# An antibody Fv on the helix, strands and tail of ThiS

The surface covered by this antibody Fv lay on ThiS, a bacterial thiamine biosynthesis protein. It comprised a largely hydrophobic patch of β-strands, a short helix displaying a proline and a tyrosine, and part of the C-terminal tail.

Target sequence: MKLTVKLIGPLIYEGGFSEKALTLPGPMTAGELSAYVKIDKKRPTIITRNGKAVAAGDQLKDGDRVVISHIYSGG

Starting design: VH: EVQLVQSGAEVKKPGASVKVSCKASGYTFTYYSMHWVRQAPGQGLEWIGGIGLRNGMIVYRRKFQGRVTMTADTSTSTVYMELSSLRSEDTAVYYCARYDIRETFDVWGQGTLVTVSS VL: DVQVTQSPSSLSASVGDRVTITCRSSQSLSFSDIGNFASWYLHKPGKAPQLLIYEASRRASGVPDRFSGSGSGTDFTLTISSLQPEDFATYYCMQEFDTPWTFGQGTKVEIK

Predicted structure:
């Protein structure tokens, strides 16, 4: 499965890239992709698939553009 | 106490290189990224780039690409910035600053004046 | 590259005045209307910059209550509710939404 992942702002220092085309070993959820690119699972994030927010359990598809951003948990 | 202590002022000729150090103490060095920001006389703050200390990720501002090298020594908790092919417009105070996504640039070094003059 | 522009470039004010500084970004610093990747710094000659505000509105540890930040998307404001003599400085906004991270050009606040 091939897709593109973009990390927003300071997450580039956690994931080790800004934007990257990936060939995944098989089907993945959004949460599994986040772990695959080495974002700490405990870090609160928002993930979009083709511009639309998705839950960690939502499946990704070939050709998807995935964007991952840190969110601030309340104030 | 969290501290970033930088190396002392440098005077260089055009075409030379300078290597500034930034020694961290009082926190877990690898939990933060380290960035360099400069201020030329009469100018604002300018981000040069940063190095992720957990994974070695480095990003330089494009205008410095090819002239700047950032390195780290985790055994001494020290980050280095080397700037080559110096020009007079590189005269500035150079700051290191640690970065955490939750509090941004919360701790800065004292600054290192680099003067480039012929 | 994301550009941030501050207004005004300088101002003069008296102790006790309310001071407002604005920062405008060339693109949204908010992702999916969540979070704001903007921060504010104070810089005095001969000293390192000091963090005042992060995430657009959160005060850093030890920063007095007279400093507040607001805004979202492309427009952000730093407010000093009652200017004190020690607030004479240059103020910078910064975006950390996308690299290169960029500062505004600065706002010099002069105390009359």
């Amino acid at each position: 499965m091939k897709l593109t992942v973009k990390l927003i702002g300071p997450l580039i220092y956690e994931g080790g890239f800004s934007e990257k085309a990936l060939t995944l070993p098989g089907p993945m959820t959004a949460g599994e992709l986040s772990a695959y690119v080495k974002i700490d699972k405990k870090r609160p994030t928002i993930i979009t698939r083709n511009g639309k927010a998705v839950a960690a359990g939502d499946q990704l598809k070939d050709g998807d553009r995935v964007v991952i951003s840190h969110i601030y948990s309340g104030g | 106490e969290v501290q970033l202590v930088q190396s002392g002022a440098e005077v260089k000729k055009p075409g030379a290189s300078v290597k500034v150090s930034c020694k961290a103490s009082g926190y877990t060095f690898t939990y933060y990224s380290m960035h360099w920001v400069r201020q030329a006389p009469g100018q604002g703050l300018e981000w040069i780039g940063g190095i992720g200390l957990r994974n070695g990720m480095i990003v330089y501002r494009r205008k410095f690409q090819g002239r700047v090298t950032m390195t780290a020594d985790t055994s001494t908790s020290t980050v280095y910035m080397e700037l080559s092919s110096l020009r007079s417009e590189d005269t500035a105070v150079y700051y290191c600053a640690r970065y955490d996504i939750r509090e941004t640039f919360d701790v800065w070094g004292q600054g290192t004046l680099v003067t480039v003059s012929s | 590259d994301v550009q941030v522009t501050q207004s005004p470039s300088s101002l003069s004010a008296s102790v006790g005045d309310r001071v407002t500084i604005t920062c405008r970004s060339s693109q949204s610093l908010s992702f999916s209307d969540i979070g704001n990747f903007a921060s504010w710094y104070l810089h005095k000659p001969g000293k390192a910059p000091q963090l005042l505000i992060y995430e657009a509105s959160r005060r850093a540890s030890g920063v007095p209550d007279r400093f507040s930040g607001s805004g979202s998307g492309t427009d952000f404001t730093l407010t000093i509710s009652s200017l004190q003599p020690e607030d004479f400085a240059t103020y910078y906004c910064m975006q950390e939404f996308d690299t290169p991270w960029t500062f505004g050009q600065g706002t010099k606040v002069e105390i009359k």

All structures and outcomes were computed rather than measured, with each change in binding reflecting how a structure prediction rated that variant's interface. Binder residues carry H: for the heavy chain or L: for the light chain, and target residues have no prefix. Numbering runs sequentially along each chain. Every step was made on, and compared with, the current lead, the best design up to that point.

## CDR-H3 and CDR-L1 beside the strands

The first step, H:I101F, was predicted to be harmless, leaving binding about the same. In CDR-H3, H:Ile101 had rested against Pro10 and His70, with a backbone hydrogen bond to Tyr72. Phenylalanine kept the packing and reached Arg43 but lost that bond. The site seemed to accept a larger hydrophobic group without rewarding it, and the edit was not kept.

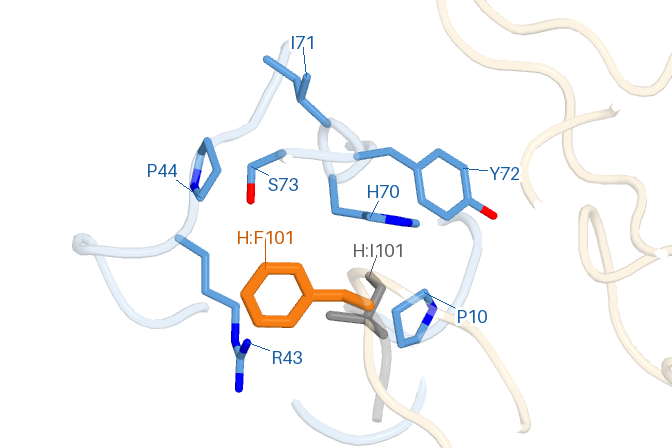
H:I101F is shown near Pro10, Arg43, His70 and Tyr72, with the old side chain gray, the new one orange and target residues blue. Dashes in these pictures mark polar contacts in a single prediction; only those that persist from model to model count as bonds in the text.

L:F31D, in CDR-L1, was predicted to be harmful. The phenylalanine had lain across Ile8, Ile46, Thr48, Val67 and Ser69 on the strands. The aspartate variant could not be placed reliably, so its contacts were unknown, but a small charged group was probably a poor cover for so nonpolar a patch. L:Phe31 stayed.

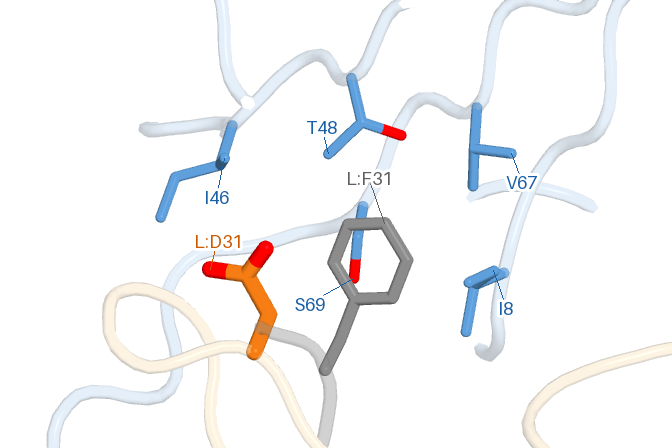
L:F31D is shown with Ile8, Ile46, Thr48, Val67 and Ser69.

Back in CDR-H3, H:I101P was harmless in the prediction but brought no gain. Proline gave up Pro10 and Tyr72, instead meeting His70 through both packing and a backbone hydrogen bond. Elsewhere, the backbone bond from L:Phe97 to Gly9 disappeared. The position appeared tolerant of quite different nonpolar shapes, and the starting design remained the current lead.

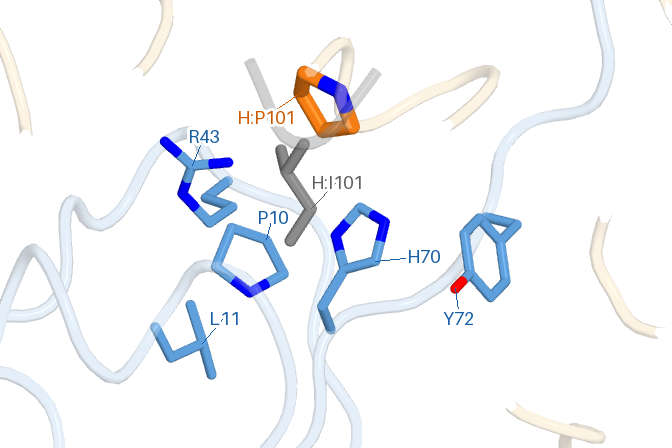
H:I101P appears among Pro10, Leu11, Arg43, His70 and Tyr72.

## The heavy chain around the helix

H:M57Y was predicted to be very helpful. In CDR-H2, the methionine had touched Ile12 and Tyr13 on the helix and Gly16 and Phe17 just beyond it. Tyrosine met the same residues, while H:Val59 came against Tyr13. With the partners unchanged, the likely advantage was fit, since a flat, rigid ring can cover a surface with less loss of freedom than a flexible chain. This variant became the current lead.

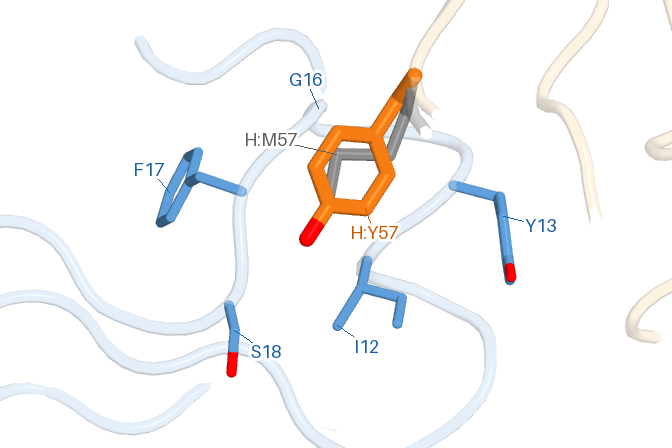
H:M57Y is shown beside Ile12, Tyr13, Gly16 and Phe17.

The next step paired H:Y31D with H:S33I in CDR-H1 and was predicted to be very harmful. Neither residue at H:31 made a lasting target contact. H:Ser33 had touched Tyr13, and isoleucine reached Pro10 as well, while H:Tyr57 lost Phe17. The branched side chain may have crowded the helix, although the new aspartate could also have contributed. Neither edit was kept.

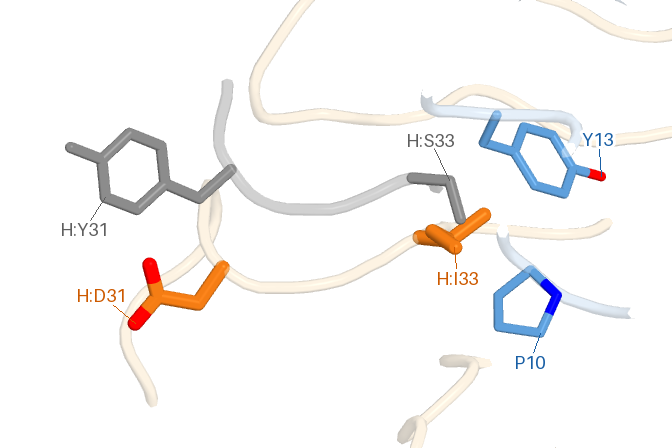
H:S33I and H:Y31D are shown with Pro10 and Tyr13.

## CDR-H3 and the C-terminal tail

For H:E103I, the predicted effect was strongly helpful. The glutamate had no consistent partner on the target, whereas isoleucine lay against the terminal Gly74 and Gly75. The backbone of H:Arg102 now hydrogen-bonded to those of Ser73 and Gly74, and the H:Ile101 backbone bonded to His70. Removing a negative charge may have let the carboxylate-bearing end of the target approach, and glycines leave their backbone open to close packing. The edit joined H:M57Y in the current lead.

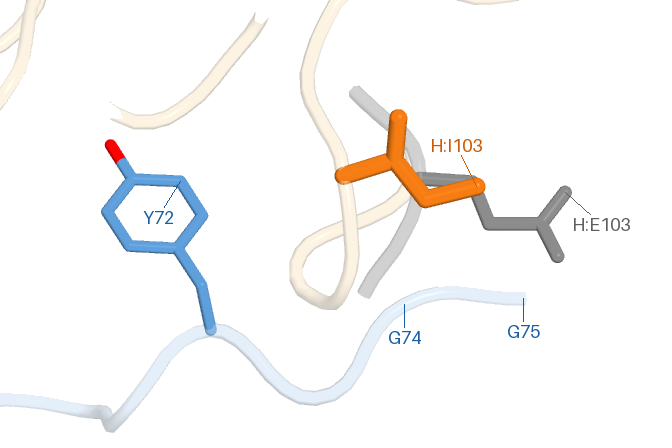
H:E103I appears alongside Tyr72, Gly74 and Gly75.

## Both chains along the helix and tail

Together, H:N55D and L:F37V were predicted to be very harmful. H:Asn55 had hydrogen-bonded to the backbone of Tyr13 and Glu14, and L:Phe37 had spanned Ile8, Pro10, His70 and Tyr72. No dependable arrangement of the new complex emerged. Aspartate lacks the amide's hydrogen-bond donor and valine lacks the ring's reach, so either could have been responsible. The pair was dropped.

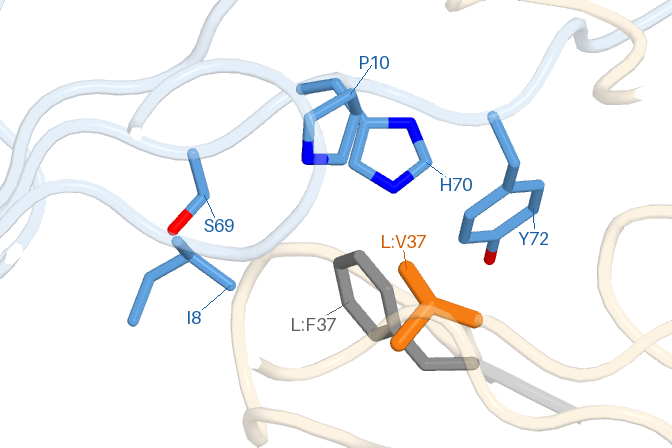
L:F37V is shown with Ile8, Pro10, His70 and Tyr72.

The combination of H:S33F and L:F97R came out as strongly harmful to predicted binding. In CDR-L3, arginine preserved the phenylalanine's contact with Ile8 and its backbone bond to Gly9. The new ring at H:33 touched Pro10 as well as Tyr13, while L:Phe37 lost Pro10 and L:Trp101 lost Tyr13. Crowding at H:33 would fit the earlier isoleucine result, but placing a charge beside Ile8 was another plausible cost. The current lead stood.

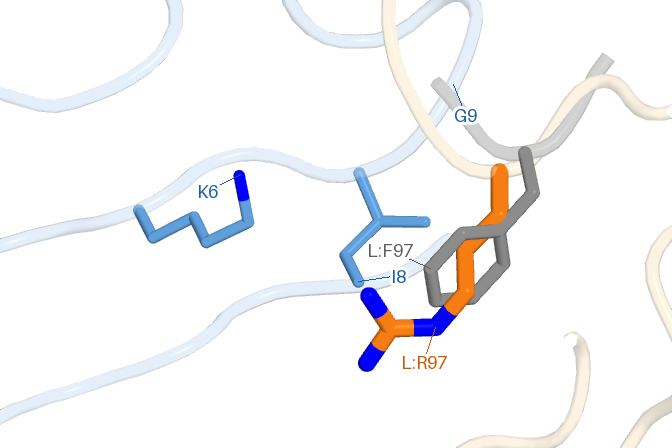
L:F97R is shown near Lys6, Ile8 and Gly9.

L:E55W, in CDR-L2, was predicted to be harmful. Glutamate had leaned on Tyr72, and tryptophan extended to His70 and Ile71 too. However, the backbone bonds from H:Arg102 to Ser73 and Gly74 were lost, suggesting that the bulky indole shifted the tail. The edit was set aside despite its wider reach.

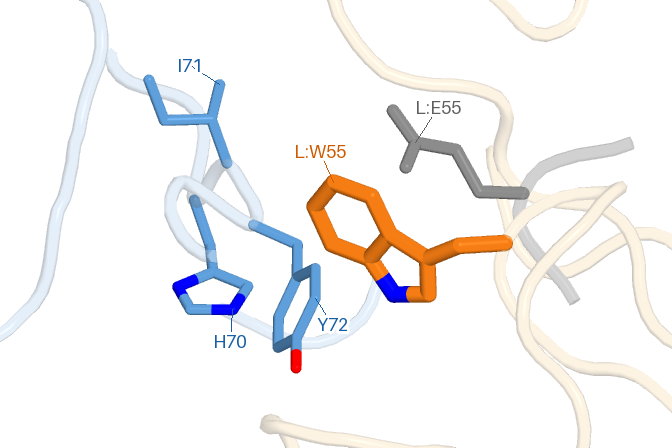
L:E55W appears with His70, Ile71 and Tyr72.

## Around Pro10, Tyr13 and Tyr72

A step combining H:G50F and H:Y99I was predicted to be very harmful. H:Gly50 had only grazed Tyr13. Phenylalanine pressed against it, while H:Tyr57 and H:Val59 lost their contacts there. At H:99, isoleucine failed to keep the tyrosine's packing on Pro10. Displaced neighbors, an uncovered proline or both could explain the result, and neither edit was retained.

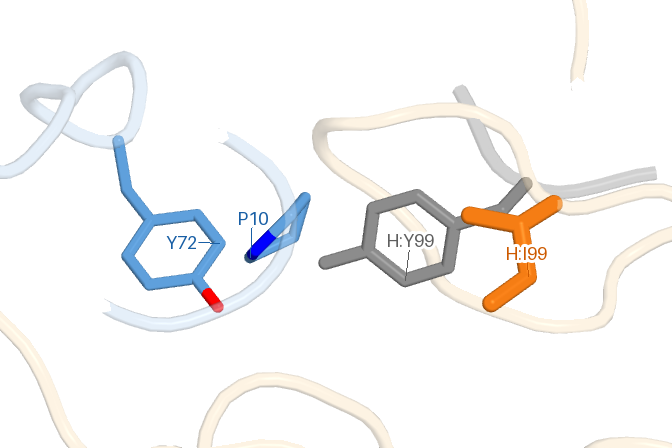
H:Y99I is shown with Pro10 and Tyr72.

Made alone, H:Y99R was also very harmful in the prediction. Arginine still reached Pro10, but H:Val59 left Tyr13 and H:Arg102 lost its backbone pairing with the tail. Proline stacks well against aromatic faces, and a flexible, charged side chain was probably a poor substitute. The current lead kept its tyrosine.

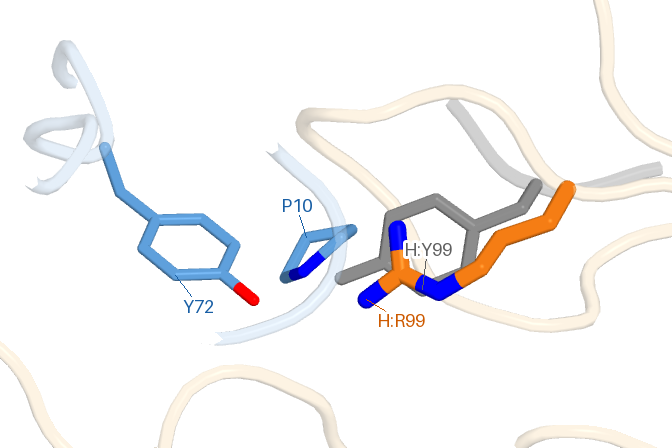
H:Y99R appears beside Pro10 and Tyr72.

The charge reversal L:E96K was predicted to be severely harmful. In the current lead, this CDR-L3 glutamate lay against Tyr72 and hydrogen-bonded to it. Lysine merely brushed Gly9 and Pro10, and the CDR-H3 backbone bonds to His70, Ser73 and Gly74 disappeared. The carboxylate may have held Tyr72 in a position that organized the tail. The edit was discarded.

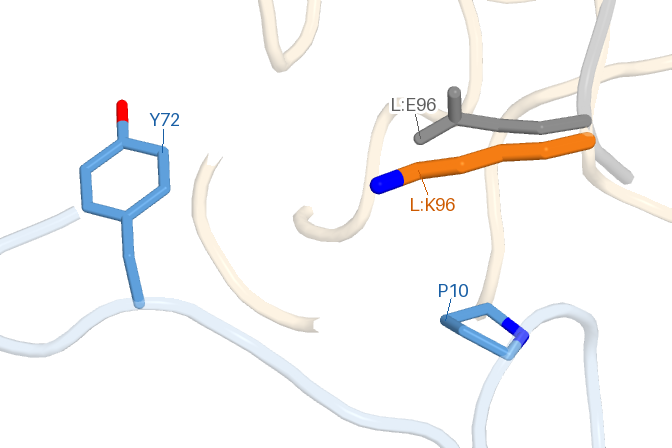
L:E96K is shown with Pro10 and Tyr72.

In CDR-H2, H:G52F had a strongly harmful predicted effect. Glycine had scarcely met Tyr13, whereas phenylalanine contacted Tyr13 and Glu14. L:Asp98 gained a salt bridge to Lys6 and a hydrogen bond to Ser18, but H:Arg102 lost its hold on the tail. Bulk beside the helix perhaps changed how the whole target was seated. Glycine was retained.

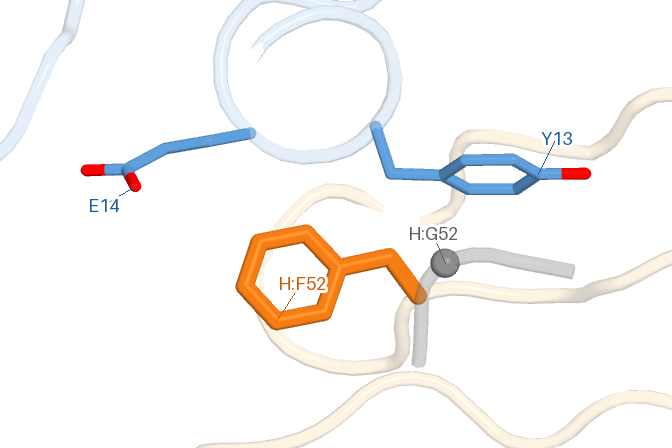
H:G52F appears next to Tyr13 and Glu14.

## The loops flanking Ile71 and Tyr72

H:R102Q was predicted to be harmless, with no clear shift either way. Arginine had paired with Ser73 and Gly74 through its backbone and rested on Gly74. Glutamine instead bonded to the backbone of Ile71 and Ser73 and to the Ser73 side chain, and it touched Tyr72. H:Ile103 lost the terminal glycines, and L:Tyr54 lost Gly74. One way of holding the tail seemed to substitute for another, and the edit was not carried forward.

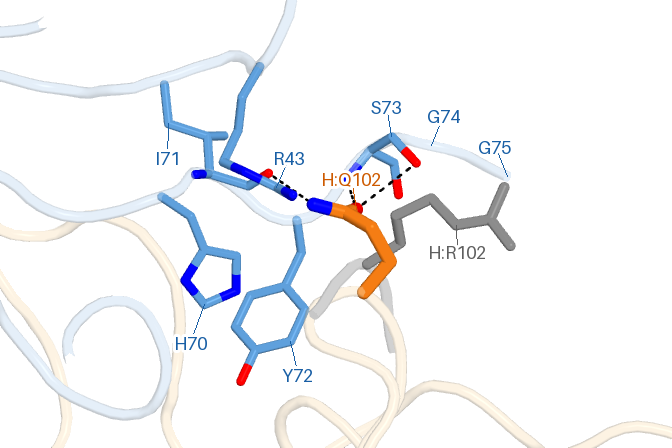
H:R102Q is shown along Ile71, Tyr72, Ser73, Gly74 and Gly75.

H:Y99F together with L:G35V was predicted to be helpful. Phenylalanine preserved the aromatic contact with Pro10 without the hydroxyl. In CDR-L1, where glycine had made no stable contact, valine settled against Ile71 and Tyr72. The H:Gly50 backbone also gained a hydrogen bond to Tyr13, and L:Phe37 reached Gly9. Added nonpolar packing was a plausible cause, but neither edit was tested alone. Both entered the current lead.

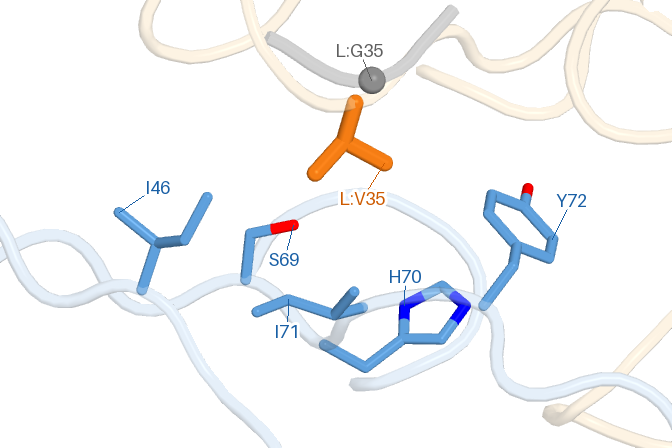
L:G35V is shown with Ile46, His70, Ile71 and Tyr72.

The prediction for L:R58M was harmless, with binding essentially unchanged. The CDR-L2 arginine had hydrogen-bonded to the Tyr72 backbone, while methionine found no regular partner. That bond apparently contributed little, perhaps because water could replace it. The edit was not adopted.

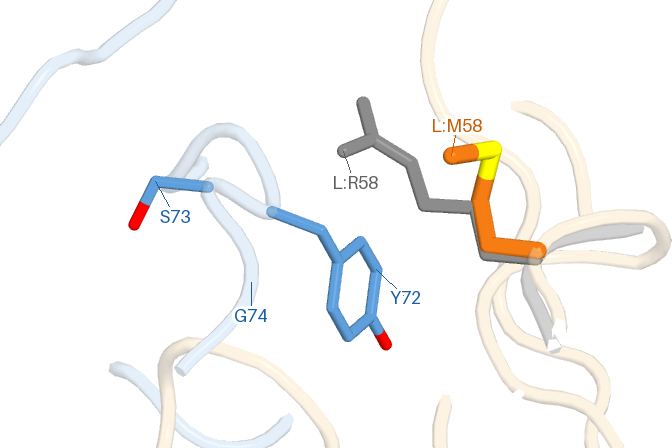
L:R58M appears near Tyr72, Ser73 and Gly74.

## The interface as a whole

The best design overall carried H:M57Y, H:Y99F, H:E103I and L:G35V. It was predicted to bind far better than the start, and its interface was modelled with confidence.

Final design: VH: EVQLVQSGAEVKKPGASVKVSCKASGYTFTYYSMHWVRQAPGQGLEWIGGIGLRNGYIVYRRKFQGRVTMTADTSTSTVYMELSSLRSEDTAVYYCARFDIRITFDVWGQGTLVTVSS VL: DVQVTQSPSSLSASVGDRVTITCRSSQSLSFSDIVNFASWYLHKPGKAPQLLIYEASRRASGVPDRFSGSGSGTDFTLTISSLQPEDFATYYCMQEFDTPWTFGQGTKVEIK

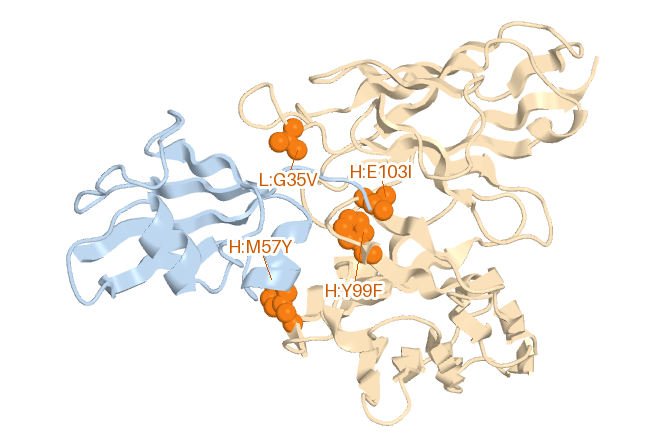
The whole final complex is shown with the target pale blue, the binder pale orange and the side chains that differ from the start as orange spheres.

On the strands and helix, the predictions favored aromatic cover: phenylalanine at L:31 over the patch around Ile8 and Ile46, tyrosine at H:57 at the helix's end, and a ring at H:99 against Pro10. Along the tail, they favored isoleucine over glutamate at H:103 and a hydrogen-bonding glutamate at L:96 for Tyr72. Valine at L:35, asparagine at H:55, phenylalanine at L:37 and L:97, and small residues at H:33 and H:50 were supported only by paired edits. H:101, H:102 and L:58 tolerated the alternatives tried.

The predictions disfavored the charges introduced at L:31 and H:99, a reversed charge at L:96, and large rings at H:52 and L:55. Added bulk was often unfavorable even when it touched more of the target, and the designs that fared best engaged the tail while preserving the packing around Pro10 and Tyr13.